Reshaping a minibinder for CapF, swap by swap

The target is the capsular polysaccharide assembling protein CapF C-terminal domain-containing protein from Candidatus Magasanikbacteria.

Target sequence: MSQRIHGQGQFIDIFDFKPDKSKPGRTLETAKIGDVYMSRLVIDPGITTGNYFHKKTRKMFYAGGGEILAAFEHVKTKQRKEMKLEYAKQAIHVPPHVAIATKNIGYNQAILIFFSDRPIRDEEDTFPYHVL

Starting binder: MSREEIEEEIEELKAKIKVIEKFKRAIEKYGSSDNRDLQIFYKLLIPSYKSAVERLREAEEELAQ

In silico complex, binder last:
Amino acid sequence: MSQRIHGQGQFIDIFDFKPDKSKPGRTLETAKIGDVYMSRLVIDPGITTGNYFHKKTRKMFYAGGGEILAAFEHVKTKQRKEMKLEYAKQAIHVPPHVAIATKNIGYNQAILIFFSDRPIRDEEDTFPYHVL
Amino acid sequence: MSREEIEEEIEELKAKIKVIEKFKRAIEKYGSSDNRDLQIFYKLLIPSYKSAVERLREAEEELAQ
Repeated sequence: MSQRIHGQGQFIDIFDFKPDKSKPGRTLETAKIGDVYMSRLVIDPGITTGNYFHKKTRKMFYAGGGEILAAFEHVKTKQRKEMKLEYAKQAIHVPPHVAIATKNIGYNQAILIFFSDRPIRDEEDTFPYHVL
Repeated sequence: MSREEIEEEIEELKAKIKVIEKFKRAIEKYGSSDNRDLQIFYKLLIPSYKSAVERLREAEEELAQ
């Protein structure tokens, strides 16, 4: 988050996205916006990413481009859904204990845009769970 | 649906509504009309927000019977 000093007449807000390229085939960029986080996830063709759930973090996301297969499984009830995402058609809420995985099934890079109440790669609240 | 299951759904709906309101407030406070991604996200939050609020009202009515 950019530094903002109380009482000064700052007329714009600048939010820097910090890249995380720790996983091959995808780039995650995250910015803190006030007390929430916005993340941009870029996925190369054929790559599956995700395969985790959170115990505390809530996130919402939409498809910003490309052809994406999303899969969700509730880790307790085992309820499962798979769907193809369409550009900006709907925002999907992913609550705690719902595992998600996304696969780029197209020929071009795919993009997901997330809002979350915690960083979506917080190691202390990210638990592996195979979905795809 | 059992009474216990309805109570659990109500708690989850309230949590969902609370986090959506948090996202809406952040976009309203820091968003710009020129930021395409934030404008798209804001517009997409509305159906999910309205659906959650409507279901919450229905679930609370079911519990009150």

Every structure here, and every gain, loss or tie in binding, is a computed estimate rather than a measurement.

Q: The first trial is S48A, in the binder's second helix, where serine only grazes target M60. Does this swap improve or worsen binding?

A: It improves predicted binding, and the variant becomes the template, the best design so far on which new swaps are made. Alanine also just grazes M60. Elsewhere, binder D37 gains a salt bridge to target R40, binder F41 reaches target F61, and binder L44 leaves target A91. Alanine favors helices more than serine does, so it may help by steadying this one.

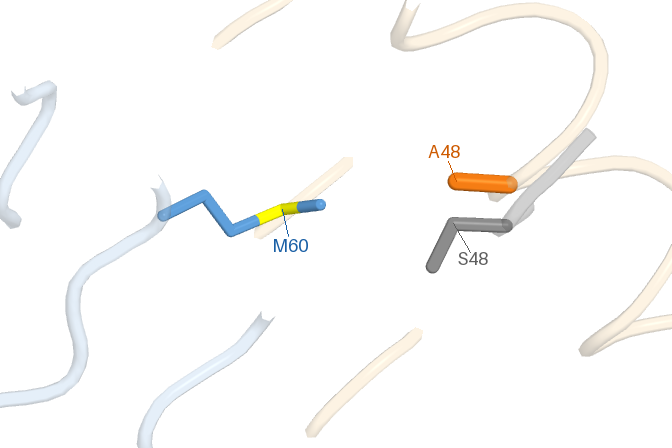
S48A beside target M60, with the old side chain in gray, the new one in orange and the target in blue. Only one of the repeated predictions is pictured each time, with dashes for its possible hydrogen bonds; the discussion ignores those that don't recur across predictions.

Q: Binder D37, in helix 2, touches target M38 and I113, with a salt bridge to R40 and a backbone hydrogen bond to Y62. Can I order D37E without worrying about losing binding?

A: Yes, binding is predicted to improve, and D37E joins the template. Glutamate keeps those contacts except M38, while binder F41 loses target F61. The longer side chain may present the same negative charge to target R40 more comfortably.

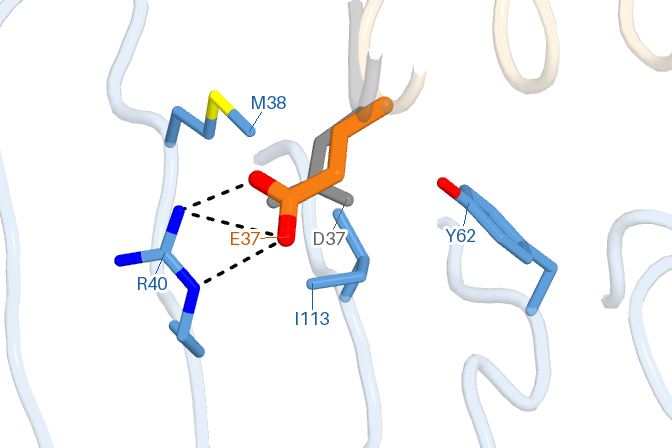
D37E with target M38, R40, Y62 and I113.

Q: Binder F41, in helix 2, rests against target M60, Y62 and F115. Is F41M an improvement or a regression?

A: A predicted improvement, so it is carried forward. Methionine touches target F61, Y62 and F115, and binder A26 now meets target V36. A flexible hydrophobic chain may settle more easily in this template, though trading M60 for F61 doesn't clearly explain the gain.

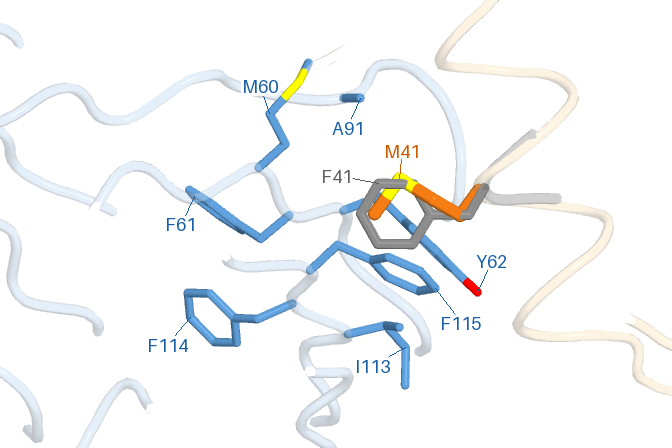
F41M among target residues including M60, F61, Y62 and F115.

Q: Binder F23, in helix 1, sits among target V36, M60, F115 and S116. Should F23W bind worse than the template?

A: Yes, far worse by prediction, so F23 stays. The variant has no reliably modelled binding position. Tryptophan's double ring is probably too large for the space phenylalanine fills.

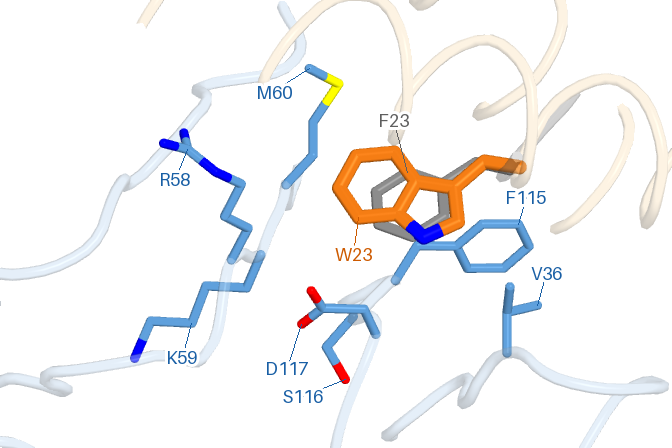
F23W among target residues including V36, M60, F115 and S116.

Q: Binder L38, in helix 2, contacts target M38 and F115. Does L38Q help or hurt binding?

A: It helps, by prediction, and enters the template. Glutamine lies against target I33 and M38. Binder M41 picks up target M60, while binder Y30 loses target D13. Glutamine may suit a partly exposed spot, packing its stem while its polar tip meets water.

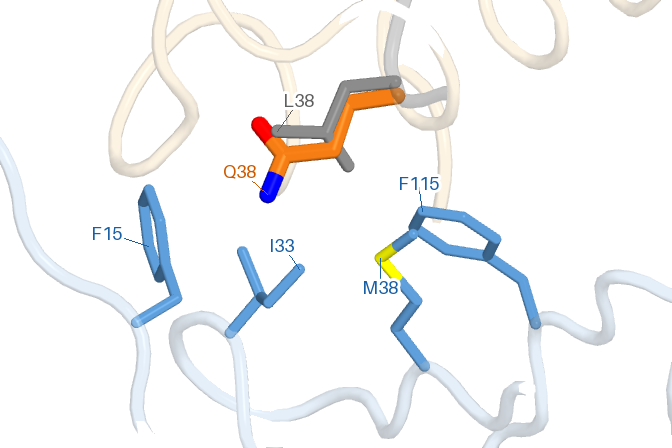
L38Q with target F15, I33, M38 and F115.

Q: Binder K22, in helix 1, lies along target D35 and V36. Can I order K22Y without risking binding?

A: No, predicted binding drops sharply, and the template keeps its lysine. No dependable arrangement of the complex emerges. A flexible, positive side chain plausibly suits acidic target D35 better than a bulky neutral ring.

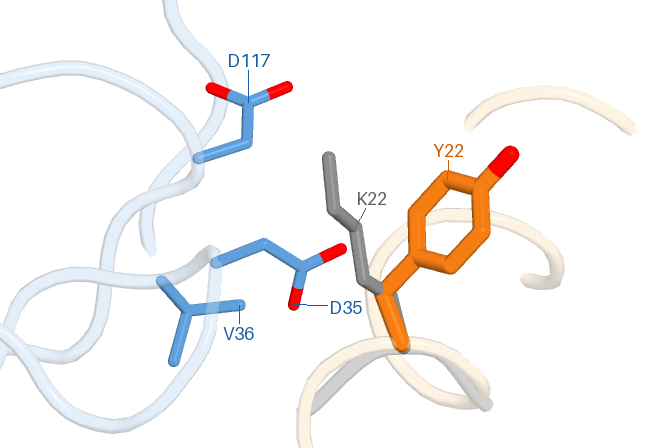
K22Y laid onto the template's pose, with target D35, V36 and D117.

Q: Binder E12, in helix 1, forms a salt bridge with target R58. Is E12L a step forward or back?

A: A step back in predicted binding, so E12 stays. Leucine touches target P95, but the bridge is gone, binder V19 loses target D117, and binder L44 loses target A91. The hydrophobic contact apparently cannot replace the charge pair.

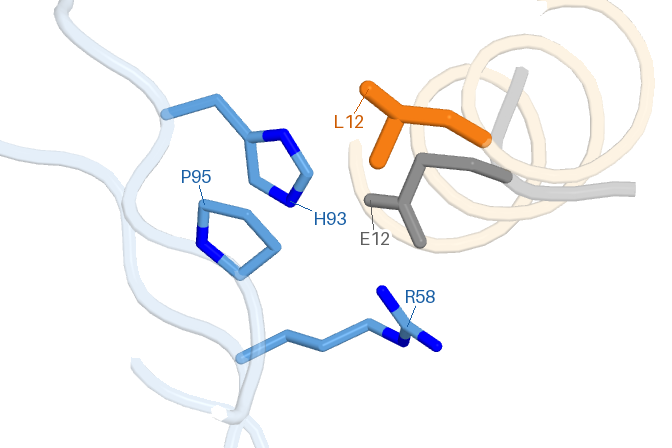
E12L with target R58, H93 and P95.

Q: Binder S32, in the loop between the helices, lightly brushes target F15. Should we expect S32P to bind worse than the template?

A: Yes, it is predicted to be much worse and is dropped. The binder can no longer be placed with any certainty. Since serine makes so little contact, proline's restricted backbone may be distorting the turn that aligns the helices.

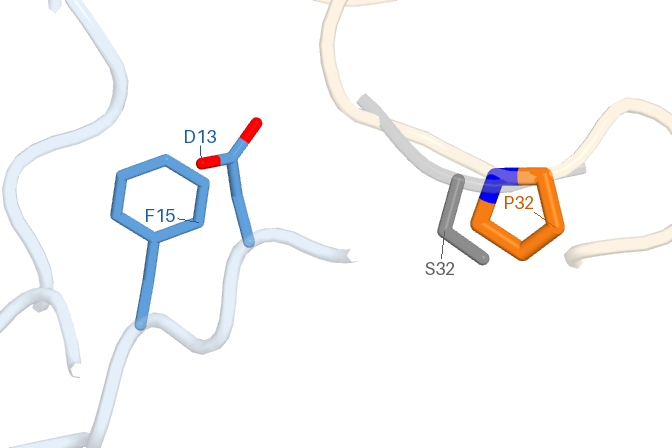
S32P with target D13 and F15.

Q: Binder L44, in helix 2, nestles against target Y62, A88, Q90 and A91. Does L44I improve or worsen binding?

A: It greatly worsens predicted binding, so leucine remains. Isoleucine keeps target Y62 and A91 but loses A88 and Q90. It is the same size but branches closer to the backbone, which probably costs it reach.

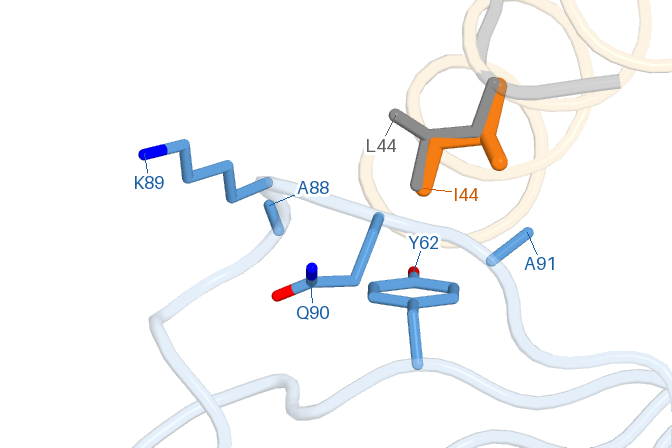
L44I with target Y62, A88, K89, Q90 and A91.

Q: Binder M41 now touches target M60, F61, Y62 and F115. Can I order M41F, restoring the original residue, without losing binding?

A: Yes, binding is expected to hold steady, though the template keeps M41. Phenylalanine contacts target M60, Y62, A91 and F115. Both hydrophobic residues seem to fit, and methionine's earlier advantage may have depended on its neighbors, since L38Q has arrived in between.

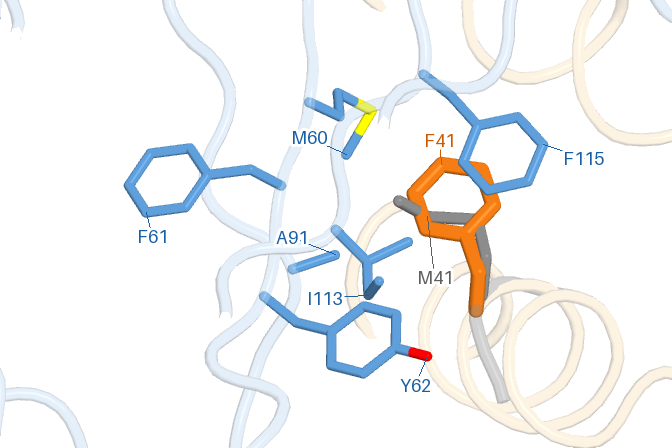
M41F among target residues including M60, F61, Y62, A91 and F115.

Q: L44Q puts a polar side chain where binder leucine meets target Y62, A88, Q90 and A91. Is it an improvement or a regression?

A: A predicted regression, and it is not kept. Glutamine hydrogen-bonds to the backbone of target A88 and touches Q90 and A91, but leaves Y62. Binder I40 gains target A88, binder M41 gains target A91, and binder Q38 loses target I33. The hydrogen bond may only partly repay the lost hydrophobic packing.

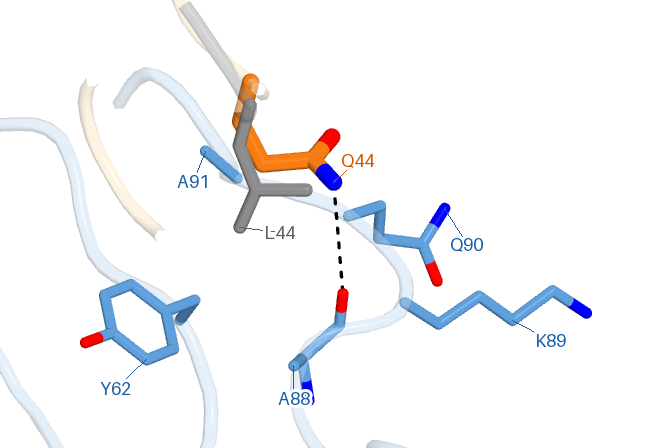
L44Q with target Y62, A88, K89, Q90 and A91.

Q: Binder I27, in helix 1, leans on target F115. Should I27A bind worse than the template?

A: Yes, the prediction is far worse, with no trustworthy model of the complex, so I27 stays. Alanine probably leaves a gap beside target F115, which binder F23 and M41 also touch.

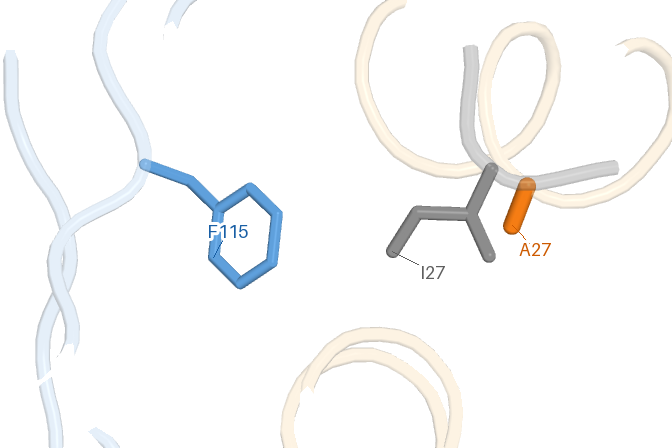
I27A with target F115.

Q: K22H places histidine where binder lysine runs past target D35 and V36. Does it strengthen or weaken binding?

A: It severely weakens predicted binding and is set aside. Where the variant would sit is unclear. Like tyrosine, histidine is a mostly uncharged ring, suggesting that this position needs lysine's charge, its flexibility or both.

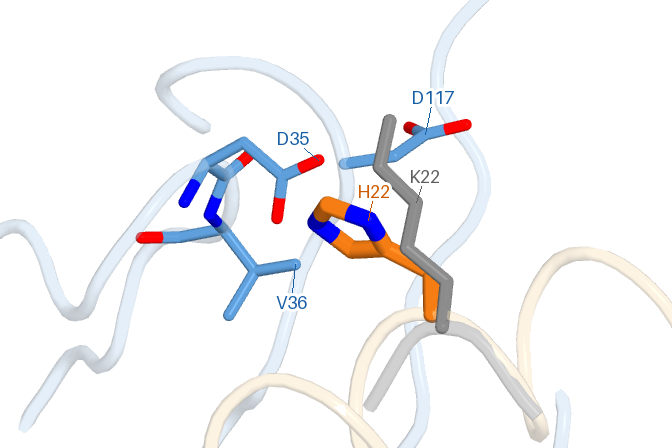
K22H laid onto the template's pose, with target D35, V36 and D117.

Q: L44Y brings an aromatic ring to the binder position facing target Y62, A88, Q90 and A91. Can I order it without worrying about binding?

A: No, a large loss is predicted, and L44 stays. The complex has no convincing modelled arrangement. Tyrosine is likely too bulky for a site that seems to select for leucine's shape as well as its hydrophobicity.

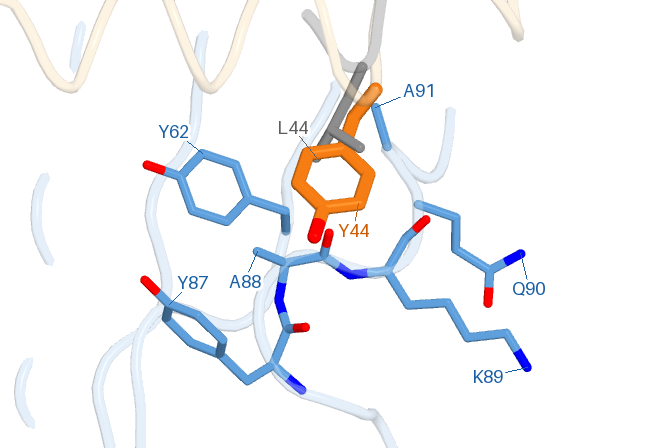
L44Y laid onto the template's pose, with target Y62 and Y87 through A91.

Q: Binder L45, in helix 2, presses against target M60. Is L45W an improvement or a regression?

A: A large predicted regression, so the template is unchanged. There is no reliable placement from which to read contacts. Tryptophan may overcrowd target M60, already surrounded by binder I20, F23 and M41.

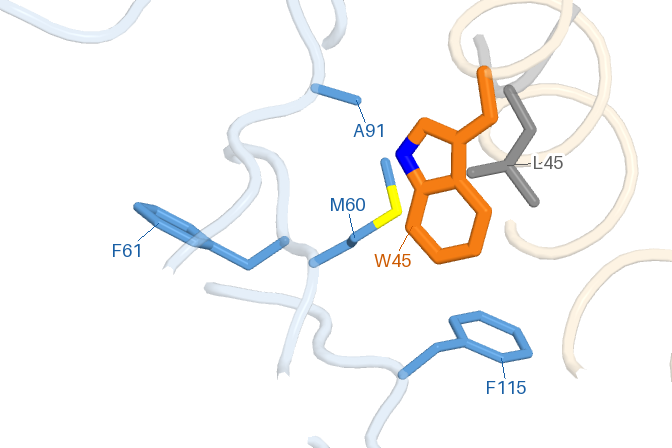
L45W with target M60, F61, A91 and F115.

Q: Binder I40, in helix 2, touches target Y62. Should I40R bind worse than the template?

A: Yes, its computed binding is far worse, and it is discarded. Arginine keeps target Y62, adds A88 and hydrogen-bonds to Y87, while binder Q38 loses target I33. These contacts don't explain so large a drop, but accommodating a long, charged side chain here may be costly.

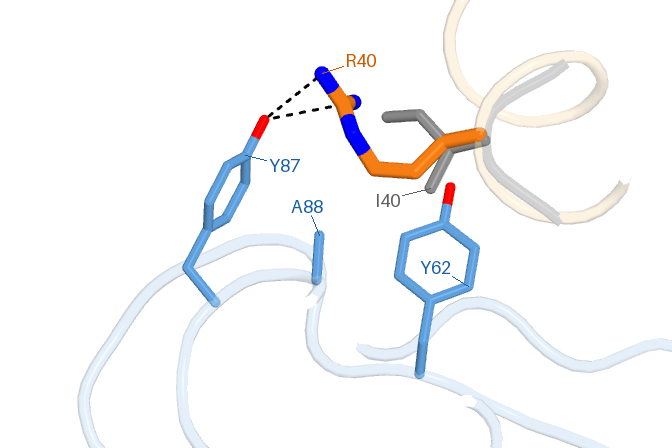
I40R with target Y62, Y87 and A88.

Q: I40T replaces the same binder isoleucine, against target Y62, with a smaller, polar residue. Does it improve or worsen binding?

A: Neither; the prediction looks neutral, and I40 stays. Threonine still touches target Y62. It branches as isoleucine does, so a compact shape may matter more here than strong hydrophobicity.

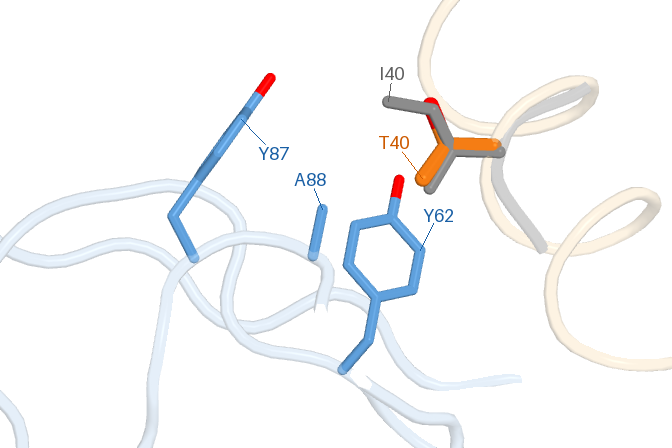
I40T with target Y62, Y87 and A88.

The best design overall carries S48A, D37E, F41M and L38Q. It is predicted to bind far better than the starting binder, and its interface is modelled with confidence.

Final binder: MSREEIEEEIEELKAKIKVIEKFKRAIEKYGSSDNREQQIMYKLLIPAYKSAVERLREAEEELAQ

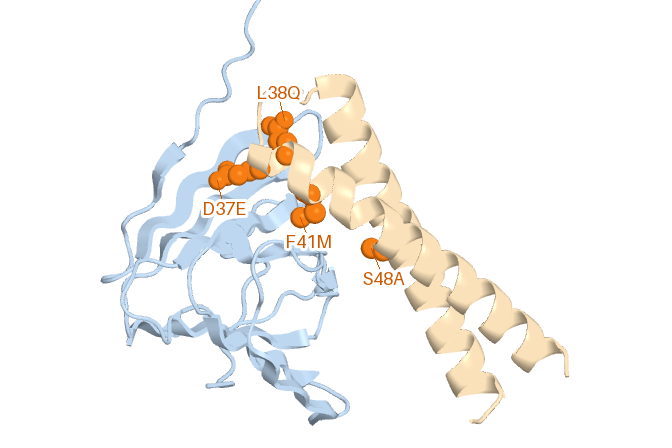
The final complex, with the target in pale blue, the binder in pale orange and side chains that differ from the start as orange spheres.

The predictions favor a binder that covers target V36, M60, Y62 and F115 with closely fitted hydrophobic side chains. On the binder, that means phenylalanine at 23, isoleucine at 27, methionine or phenylalanine at 41, and leucine at 44 and 45. Around this core they favor charges that complement the target: binder E12 for target R58, binder E37 for target R40, and binder K22 beside target D35. They also favor glutamine at binder position 38, alanine at 48, and compact isoleucine or threonine at 40.

The same predictions argue against tryptophan at binder position 23 or 45, rings at 22, trimming 27 to alanine, proline at 32, arginine at 40 and giving up the salt bridge at 12. At 44, even isoleucine is a poor substitute, and neither there nor at 40 is a new hydrogen bond enough to preserve predicted binding.